A binder to the thiamine biosynthesis protein ThiS from Natranaerobiales faced a chemically mixed site. Acidic side chains, exposed loop backbone and small hydrophobic patches lay close together, and covering the nonpolar surface risked burying polar groups that would then need new partners.

The target sequence was: MKLKINGEIKEVHQSITVNKLLEDLQVKPEGKIIVINQEILQKDNWEEYQLCENDEIEIITMVGGG

The starting antibody Fv was: VH: QVQLVESGPEMRKPGESLKISCKTSGYNASLSTLAWVRQLPGKGLQWMGIITLLLGETRYHPSVQGHVTMSTDSSLTTAYLQWSSLKASDTGIYYCARIDFTPSPRGIMDSWGQGTLVTVSS VL: DIQLTQSPDSLAVSLGERATINCKSSQSLLSSDLQKNFLAWYQHKSGQPPKLLFFWASTRASGVSDRFSGSGSGTDFTLTIDNLQAEDVALYYCQHYYRTSRNFGQGTKLEIK

Backbone model:
Amino acid sequence: MKLKINGEIKEVHQSITVNKLLEDLQVKPEGKIIVINQEILQKDNWEEYQLCENDEIEIITMVGGG
Amino acid sequence: QVQLVESGPEMRKPGESLKISCKTSGYNASLSTLAWVRQLPGKGLQWMGIITLLLGETRYHPSVQGHVTMSTDSSLTTAYLQWSSLKASDTGIYYCARIDFTPSPRGIMDSWGQGTLVTVSS
Amino acid sequence: DIQLTQSPDSLAVSLGERATINCKSSQSLLSSDLQKNFLAWYQHKSGQPPKLLFFWASTRASGVSDRFSGSGSGTDFTLTIDNLQAEDVALYYCQHYYRTSRNFGQGTKLEIK
Repeated sequence: MKLKINGEIKEVHQSITVNKLLEDLQVKPEGKIIVINQEILQKDNWEEYQLCENDEIEIITMVGGG
Repeated sequence: QVQLVESGPEMRKPGESLKISCKTSGYNASLSTLAWVRQLPGKGLQWMGIITLLLGETRYHPSVQGHVTMSTDSSLTTAYLQWSSLKASDTGIYYCARIDFTPSPRGIMDSWGQGTLVTVSS
Repeated sequence: DIQLTQSPDSLAVSLGERATINCKSSQSLLSSDLQKNFLAWYQHKSGQPPKLLFFWASTRASGVSDRFSGSGSGTDFTLTIDNLQAEDVALYYCQHYYRTSRNFGQGTKLEIK
């Protein structure tokens, strides 16, 4: 299926979760904000959230080391 | 978990400005995405748009685009809904709701504020 | 944009009887990826905020009585209230949450006959 990730179209496996997507992209989860279709997805929901065709994902890194 | 408290009822005349608020509280309140939903007299519920508190990003329903403005406070825990020039047809009840993924992985409105009555009359 | 049309606009049902409310979508709400329908039901009583009843068309939200049921798929959906009680007097709304939009149906007013 196709997703738009940080403005770029990418082909991914069907029914992929947000957690699995981050693993496949080699994105470390620390300090990340995930926005799906202009809505913030909190970290507690990343494992269960299944992505759909043409979902728009923004992966934002919060600077500052918090 | 997250609690939503809206500002009190407002009375205004047409052409006046108004700013109403929805205060979030609880763990990670600033990570909330909030929706505004209104009920006009004799009408059903209408979603008006959303705002991400942390990012200040907005999406408006076309019927209110250009008529209302959504914003946040400096602490990123309060959402505002604002009119620069009210119309009598803006009279209604305005709810804020949290987009919640816990009961559903697609973000439904399960947590609601108590509503703000806005009355606009001559 | 996906439009939801409810029927009837108002309904009067005797206590203990069954109330049936229909919702029709202008487009299918069935996701091929999830095999789920992006349809929710809400109850809205005077003086209270709306209350979620169902999501995914037929999944009961927490704290919702077993007398309520949601069914349907694609474009046609039904909310059913068995053994109608006085506290069930309310406005009822379907809502879709397909992609970035959250439109409600026009609502159905339920009254005791």

All structures and binding effects described here were predicted by computation, and none was measured in a laboratory. Residues are numbered sequentially along each chain, without an antibody numbering scheme. Binder residues are labelled heavy-chain or light-chain, and all others belong to the target. Each step was compared with the baseline, the best design up to that point.

The first step, heavy-chain R59H, underperformed the starting design in silico by a wide margin. The arginine had formed a salt bridge with E39, packed against Q38, and hydrogen-bonded to both Q38 and the backbone of N37. With histidine, the model found no reliable binding arrangement. Being shorter and mostly neutral, histidine probably could supply neither the reach nor the charge, and the edit was discarded.

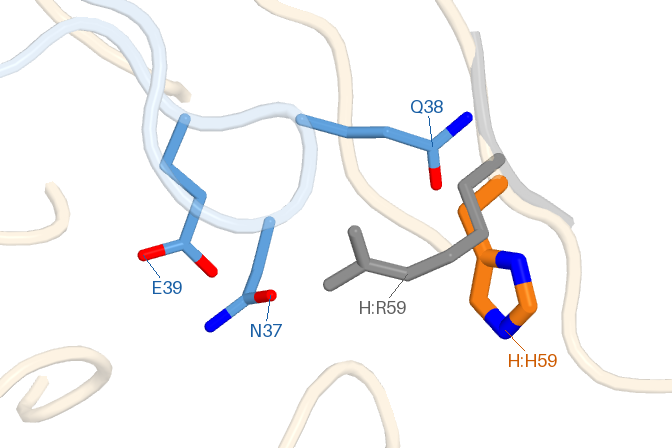
Heavy-chain R59H is overlaid on the earlier pose near target N37, Q38 and E39, with the old side chain gray, the new one orange and target residues blue. Throughout, dashed lines are the polar contacts of just the one model drawn; the text follows the consensus of the predictions, so the two can differ.

Light-chain R99K was predicted to boost binding and entered the baseline. Arginine had hydrogen-bonded to the backbone of E53; lysine kept that bond and added a salt bridge with D55. Since both residues are positive, the gain probably came from geometry, with the compact ammonium group fitting where it could serve both partners.

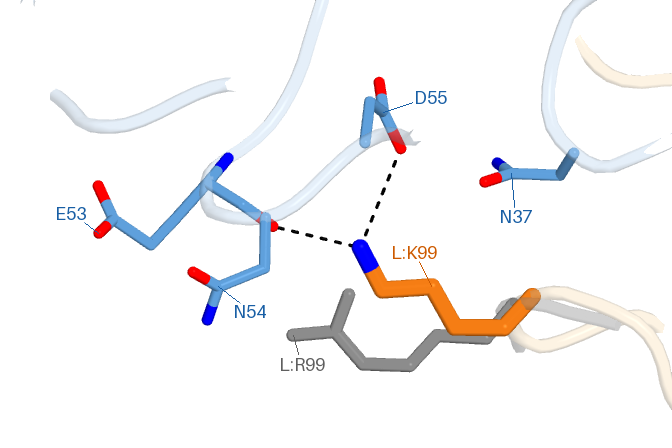
Light-chain R99K is shown with target N37, E53, N54 and D55.

A variant combining heavy-chain L54R and L55I with light-chain L34I was expected to be a much weaker binder and was set aside. The heavy-chain leucines had covered target I33, I40 and I60, while the light-chain leucine lay against Q50 and C52. The variant could not be placed with confidence. A charge beside a hydrophobic patch, or branching closer to the backbone, might have been responsible, but these effects were not separated.

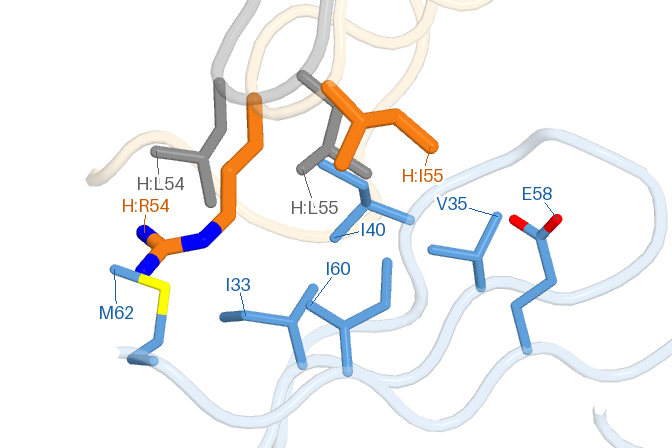
Heavy-chain L54R and L55I are superimposed on the earlier pose beside target I33, I40, E58 and I60.

Heavy-chain F101G, made with light-chain S31N and Q35G, was expected to hurt, and the baseline stood. The phenylalanine had packed against L41, N45 and Y49, which glycine only grazed, although heavy-chain T102 gained contact with N45. Light-chain position 31 skimmed C52 before and after, and light-chain position 35 had no lasting partner. The lost hydrophobic bulk was therefore the likeliest cause.

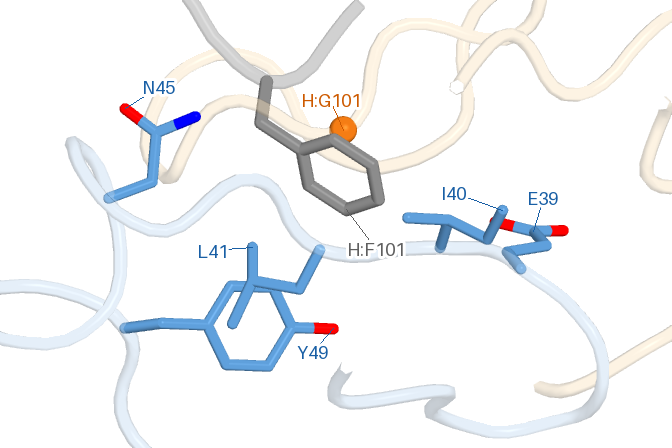
Heavy-chain F101G appears with target L41, N45 and Y49.

The next step introduced heavy-chain L54M, L55T and E57T, which together were predicted to diminish binding and were not kept. Leucine packing on target I33, I40 and I60 gave way to glancing contacts, methionine with I40 and threonine with I60. Heavy-chain L31 also lost its packing on Q42, as did heavy-chain R59 on Q38. In return, heavy-chain T57 removed a negative charge near E58 and rested on Q38, whose backbone gained a hydrogen bond from heavy-chain T52. These gains apparently did not offset the lost packing.

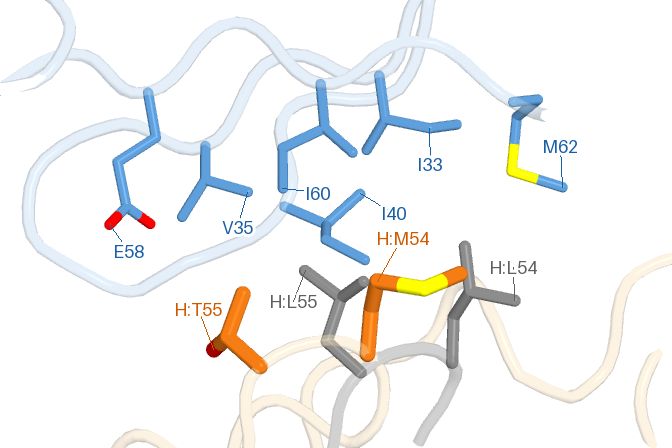
Heavy-chain L54M and L55T are shown near target I33, V35, I40 and I60.

With light-chain R102S, the design was less likely to bind, by the model, so the arginine stayed. Its salt bridge with E39 disappeared, serine found no steady partner, and the antibody adopted a different pose. This suggested that the charge pair helped to orient the binder, even with heavy-chain R59 available to the same glutamate.

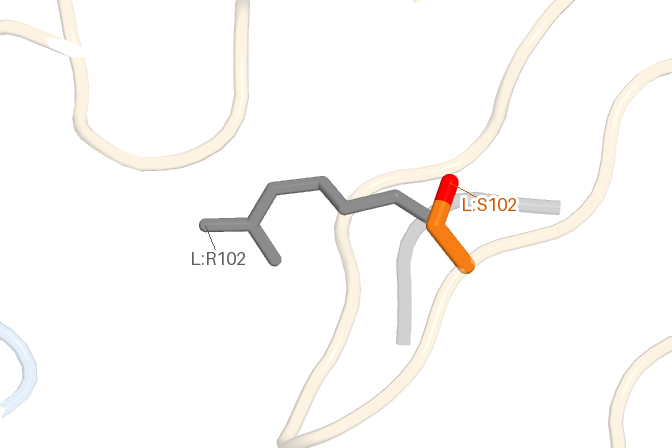
Light-chain R102S is shown with the old binder laid onto the new pose.

Heavy-chain R98K and R106K, together with light-chain R102H, greatly underperformed in silico and were dropped. Heavy-chain R98 had only brushed Q42, but heavy-chain R106 had packed on Y49 and C52, hydrogen-bonded to Y49 and the Q50 backbone, and paired with D55. No dependable complex emerged. Lysine lacks arginine's flat, multiply hydrogen-bonding head, and histidine would be a poor replacement in the light-chain salt bridge to E39; either could have contributed.

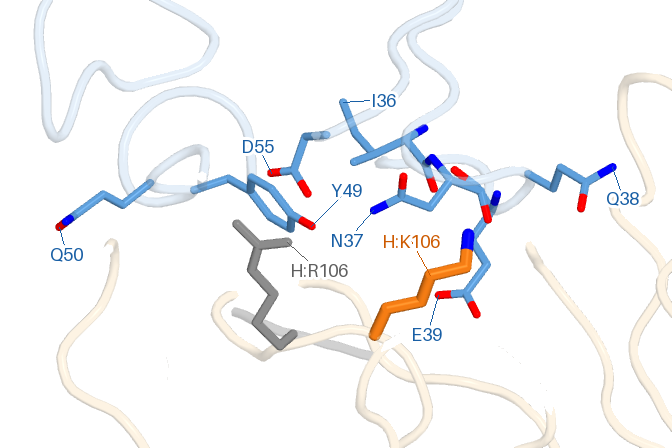
Heavy-chain R106K is overlaid on the earlier pose near target Y49, Q50 and D55.

On its own, heavy-chain L55V was predicted to diminish binding sharply and was rejected. Leucine had lain against I40 and I60, whereas the valine variant had no convincing placement. The patch seemed to require leucine's shape as well as its hydrophobicity. Valine, like the isoleucine and threonine tried earlier, branches next to the backbone, and all three appeared in losing designs, although the threonine combination lost less.

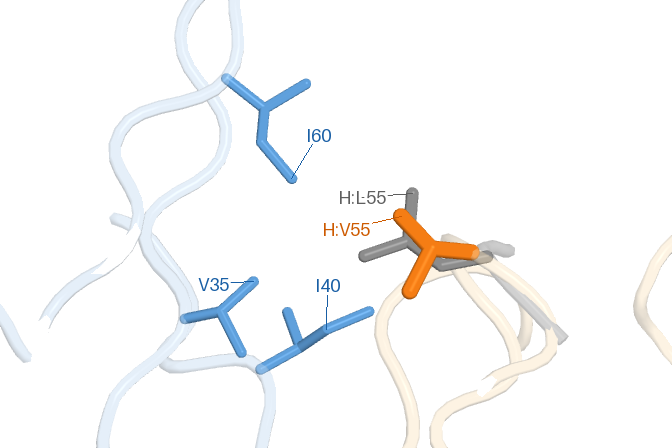
Heavy-chain L55V is laid onto the earlier pose with target V35, I40 and I60.

Combining heavy-chain T33I and I99K with light-chain R102Y made the design far less likely to bind, by the model, and left the baseline unchanged. All three original residues had met E39, the first two by packing and the third by a salt bridge, and the threonine had also hydrogen-bonded to the I40 backbone. The variant's position was uncertain. Larger side chains may have crowded the glutamate, and the added lysine evidently did not rescue the combination.

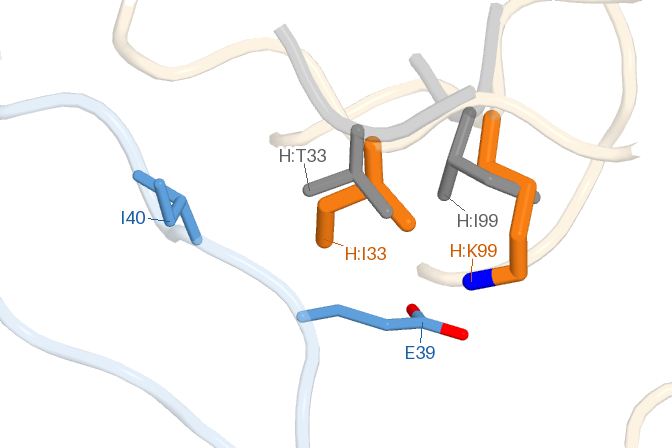
Heavy-chain T33I and I99K are superimposed on the earlier pose beside target E39 and I40.

Heavy-chain D100E and F101I, with light-chain D33N, outperformed the baseline in silico, and all three were carried forward. The light-chain aspartate had packed on C52 and made hydrogen bonds with Q50 and E53. Asparagine packed on M1 and C52 and bonded to the backbones of Q14, L51 and E53, plausibly because a neutral amide can both donate and accept hydrogen bonds. The isoleucine kept phenylalanine's contact with L41 but exchanged N45 and Y49 for E39 and I40, while heavy-chain P103 settled against N45, E48 and Y49. Heavy-chain R106 lost its contacts with C52 and D55, and heavy-chain position 100 still had no steady partner. No single edit could be credited.

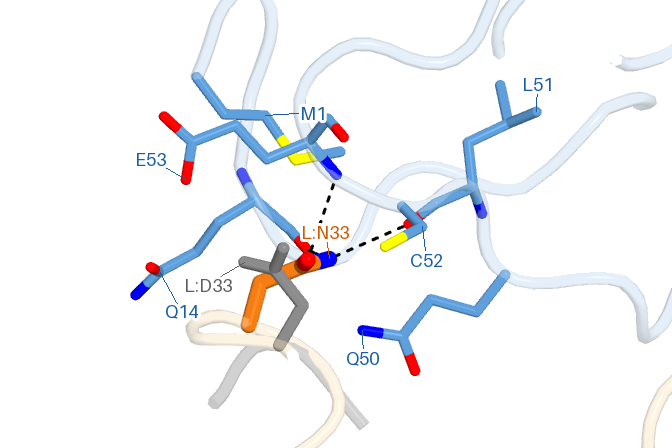
Light-chain D33N is shown among target M1, Q14, L51, C52 and E53.

Heavy-chain D110E with light-chain N33G and T100S was expected to hurt badly and was not retained. Glycine gave up the asparagine's network for a faint contact with Q50, and serine scarcely reached N37 and Q38, where threonine had packed. Neither heavy-chain acid engaged the target. Heavy-chain R59 also lost its salt bridge, and light-chain F38 and K99 their packing on C52 and N54 respectively, suggesting that the interface had loosened more widely.

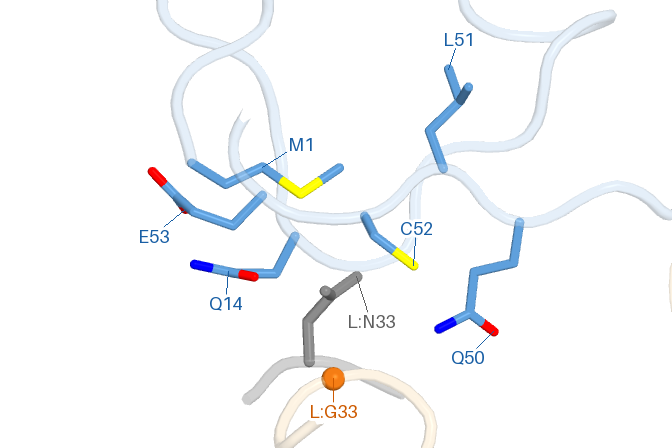
Light-chain N33G appears with target M1, Q14, Q50, C52 and E53.

The pair heavy-chain N28R and P103E gave what was expected to be a far weaker binder, and neither edit was kept. The asparagine had hydrogen-bonded to Q42, and the proline had rested on N45, E48 and Y49. The model could not settle on a complex. Repulsion between the new glutamate and E48, or loss of proline's rigidity, was plausible, though the arginine could also have contributed.

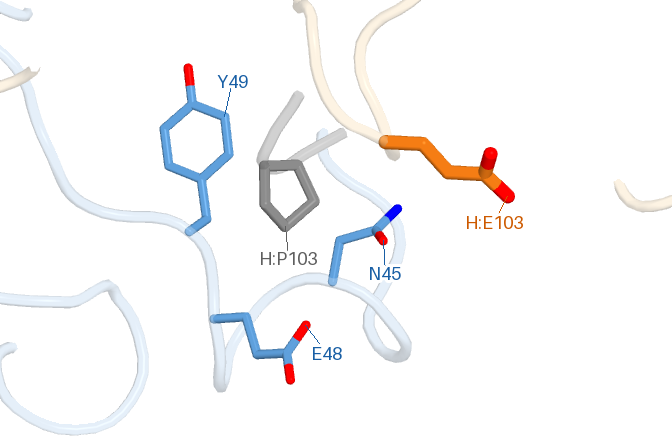
Heavy-chain P103E is overlaid on the earlier pose near target N45, E48 and Y49.

Heavy-chain G107R and light-chain L34V together underperformed severely in silico and were abandoned. Where glycine had hardly met E39, arginine packed against it and formed a salt bridge, and valine preserved the contacts with Q50 and C52. However, heavy-chain R59 lost its own bridge to E39, heavy-chain L55 its packing on I40, and heavy-chain N28 its bond to Q42. The new charge pair may thus have displaced an existing one while disturbing its surroundings.

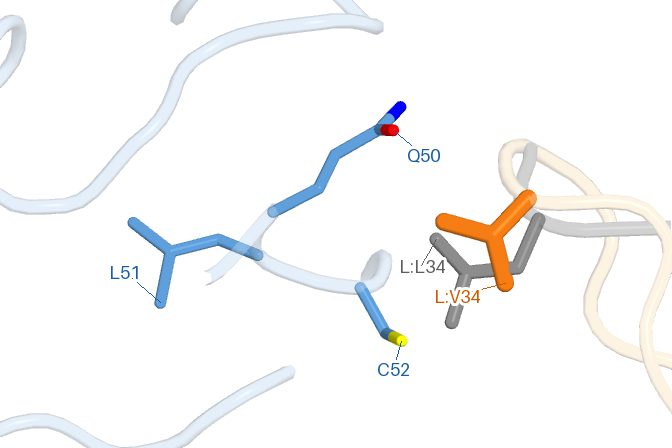
Light-chain L34V is shown against target Q50, L51 and C52.

Heavy-chain S30P and E57R were together expected to help, and both joined the baseline. The glutamate had sat close to the like charge of E58, with which arginine now formed a salt bridge. Proline lightly touched I40, where serine had made no steady contact, and the bond between heavy-chain N28 and Q42 was lost. Turning repulsion into attraction was the likeliest explanation, although that edit was not tested alone.

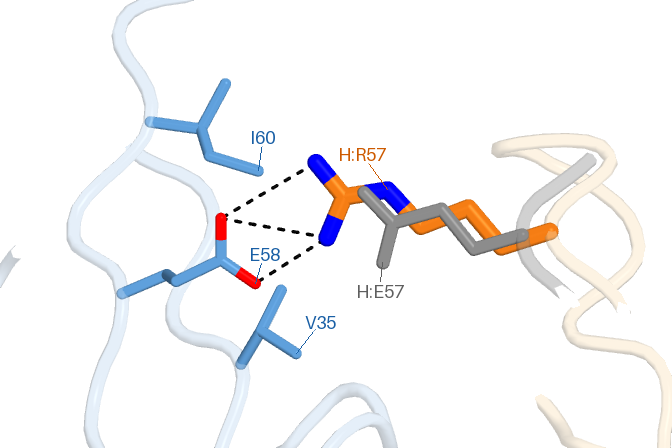
Heavy-chain E57R appears beside target V35, E58 and I60.

Heavy-chain R106I was predicted to diminish binding greatly and was discarded. Arginine had packed on Y49 and hydrogen-bonded to it and to the Q50 backbone; isoleucine offered only packing, against I36, E39, L41 and Y49. Elsewhere, heavy-chain T33, I50 and R59 gained contacts while heavy-chain L31, L54 and I101 lost some. Broader nonpolar contact apparently could not replace the arginine's polar interactions.

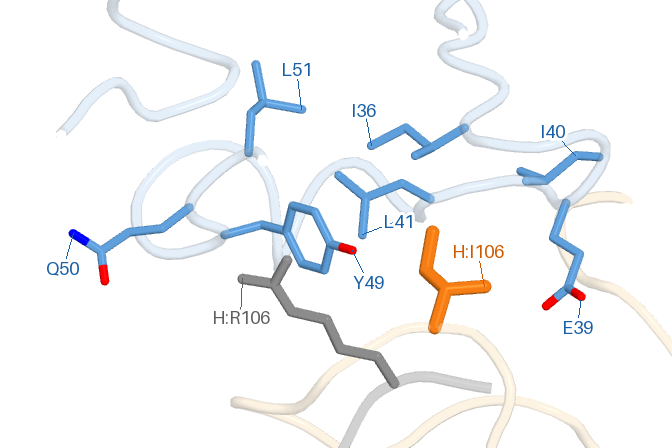
Heavy-chain R106I is shown with target I36, E39, L41, Y49 and Q50.

The best design overall carried heavy-chain S30P, E57R, D100E and F101I with light-chain D33N and R99K. It far outperformed the start in silico, and its interface was modelled with confidence.

Its sequence was: VH: QVQLVESGPEMRKPGESLKISCKTSGYNAPLSTLAWVRQLPGKGLQWMGIITLLLGRTRYHPSVQGHVTMSTDSSLTTAYLQWSSLKASDTGIYYCARIEITPSPRGIMDSWGQGTLVTVSS VL: DIQLTQSPDSLAVSLGERATINCKSSQSLLSSNLQKNFLAWYQHKSGQPPKLLFFWASTRASGVSDRFSGSGSGTDFTLTIDNLQAEDVALYYCQHYYKTSRNFGQGTKLEIK

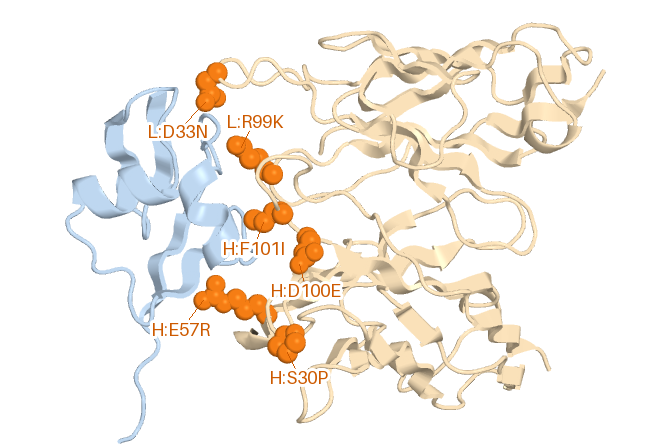
The whole final complex is shown with the target pale blue, the binder pale orange and side chains that differ from the start as orange spheres.

Taken together, the predictions favored well-placed positive partners for the target's acids: heavy-chain R59 and light-chain R102 at E39, heavy-chain R57 at E58, and light-chain K99 at D55. They favored hydrogen bonding along the loop from Y49 to E53, supplied by heavy-chain R106 and the neutral amide of light-chain N33. Nonpolar contact came from heavy-chain L54 and L55 at I40, heavy-chain I101 at L41, heavy-chain P103 at Y49, and light-chain L34 at C52. The predictions argued against trading the E39- or Y49-binding arginines for shorter, neutral residues, and against β-branching at heavy-chain position 55. More tentatively, since the evidence came from combined edits, they disfavored glycine at contact positions, acids beside E48 or E58, and further crowding around E39.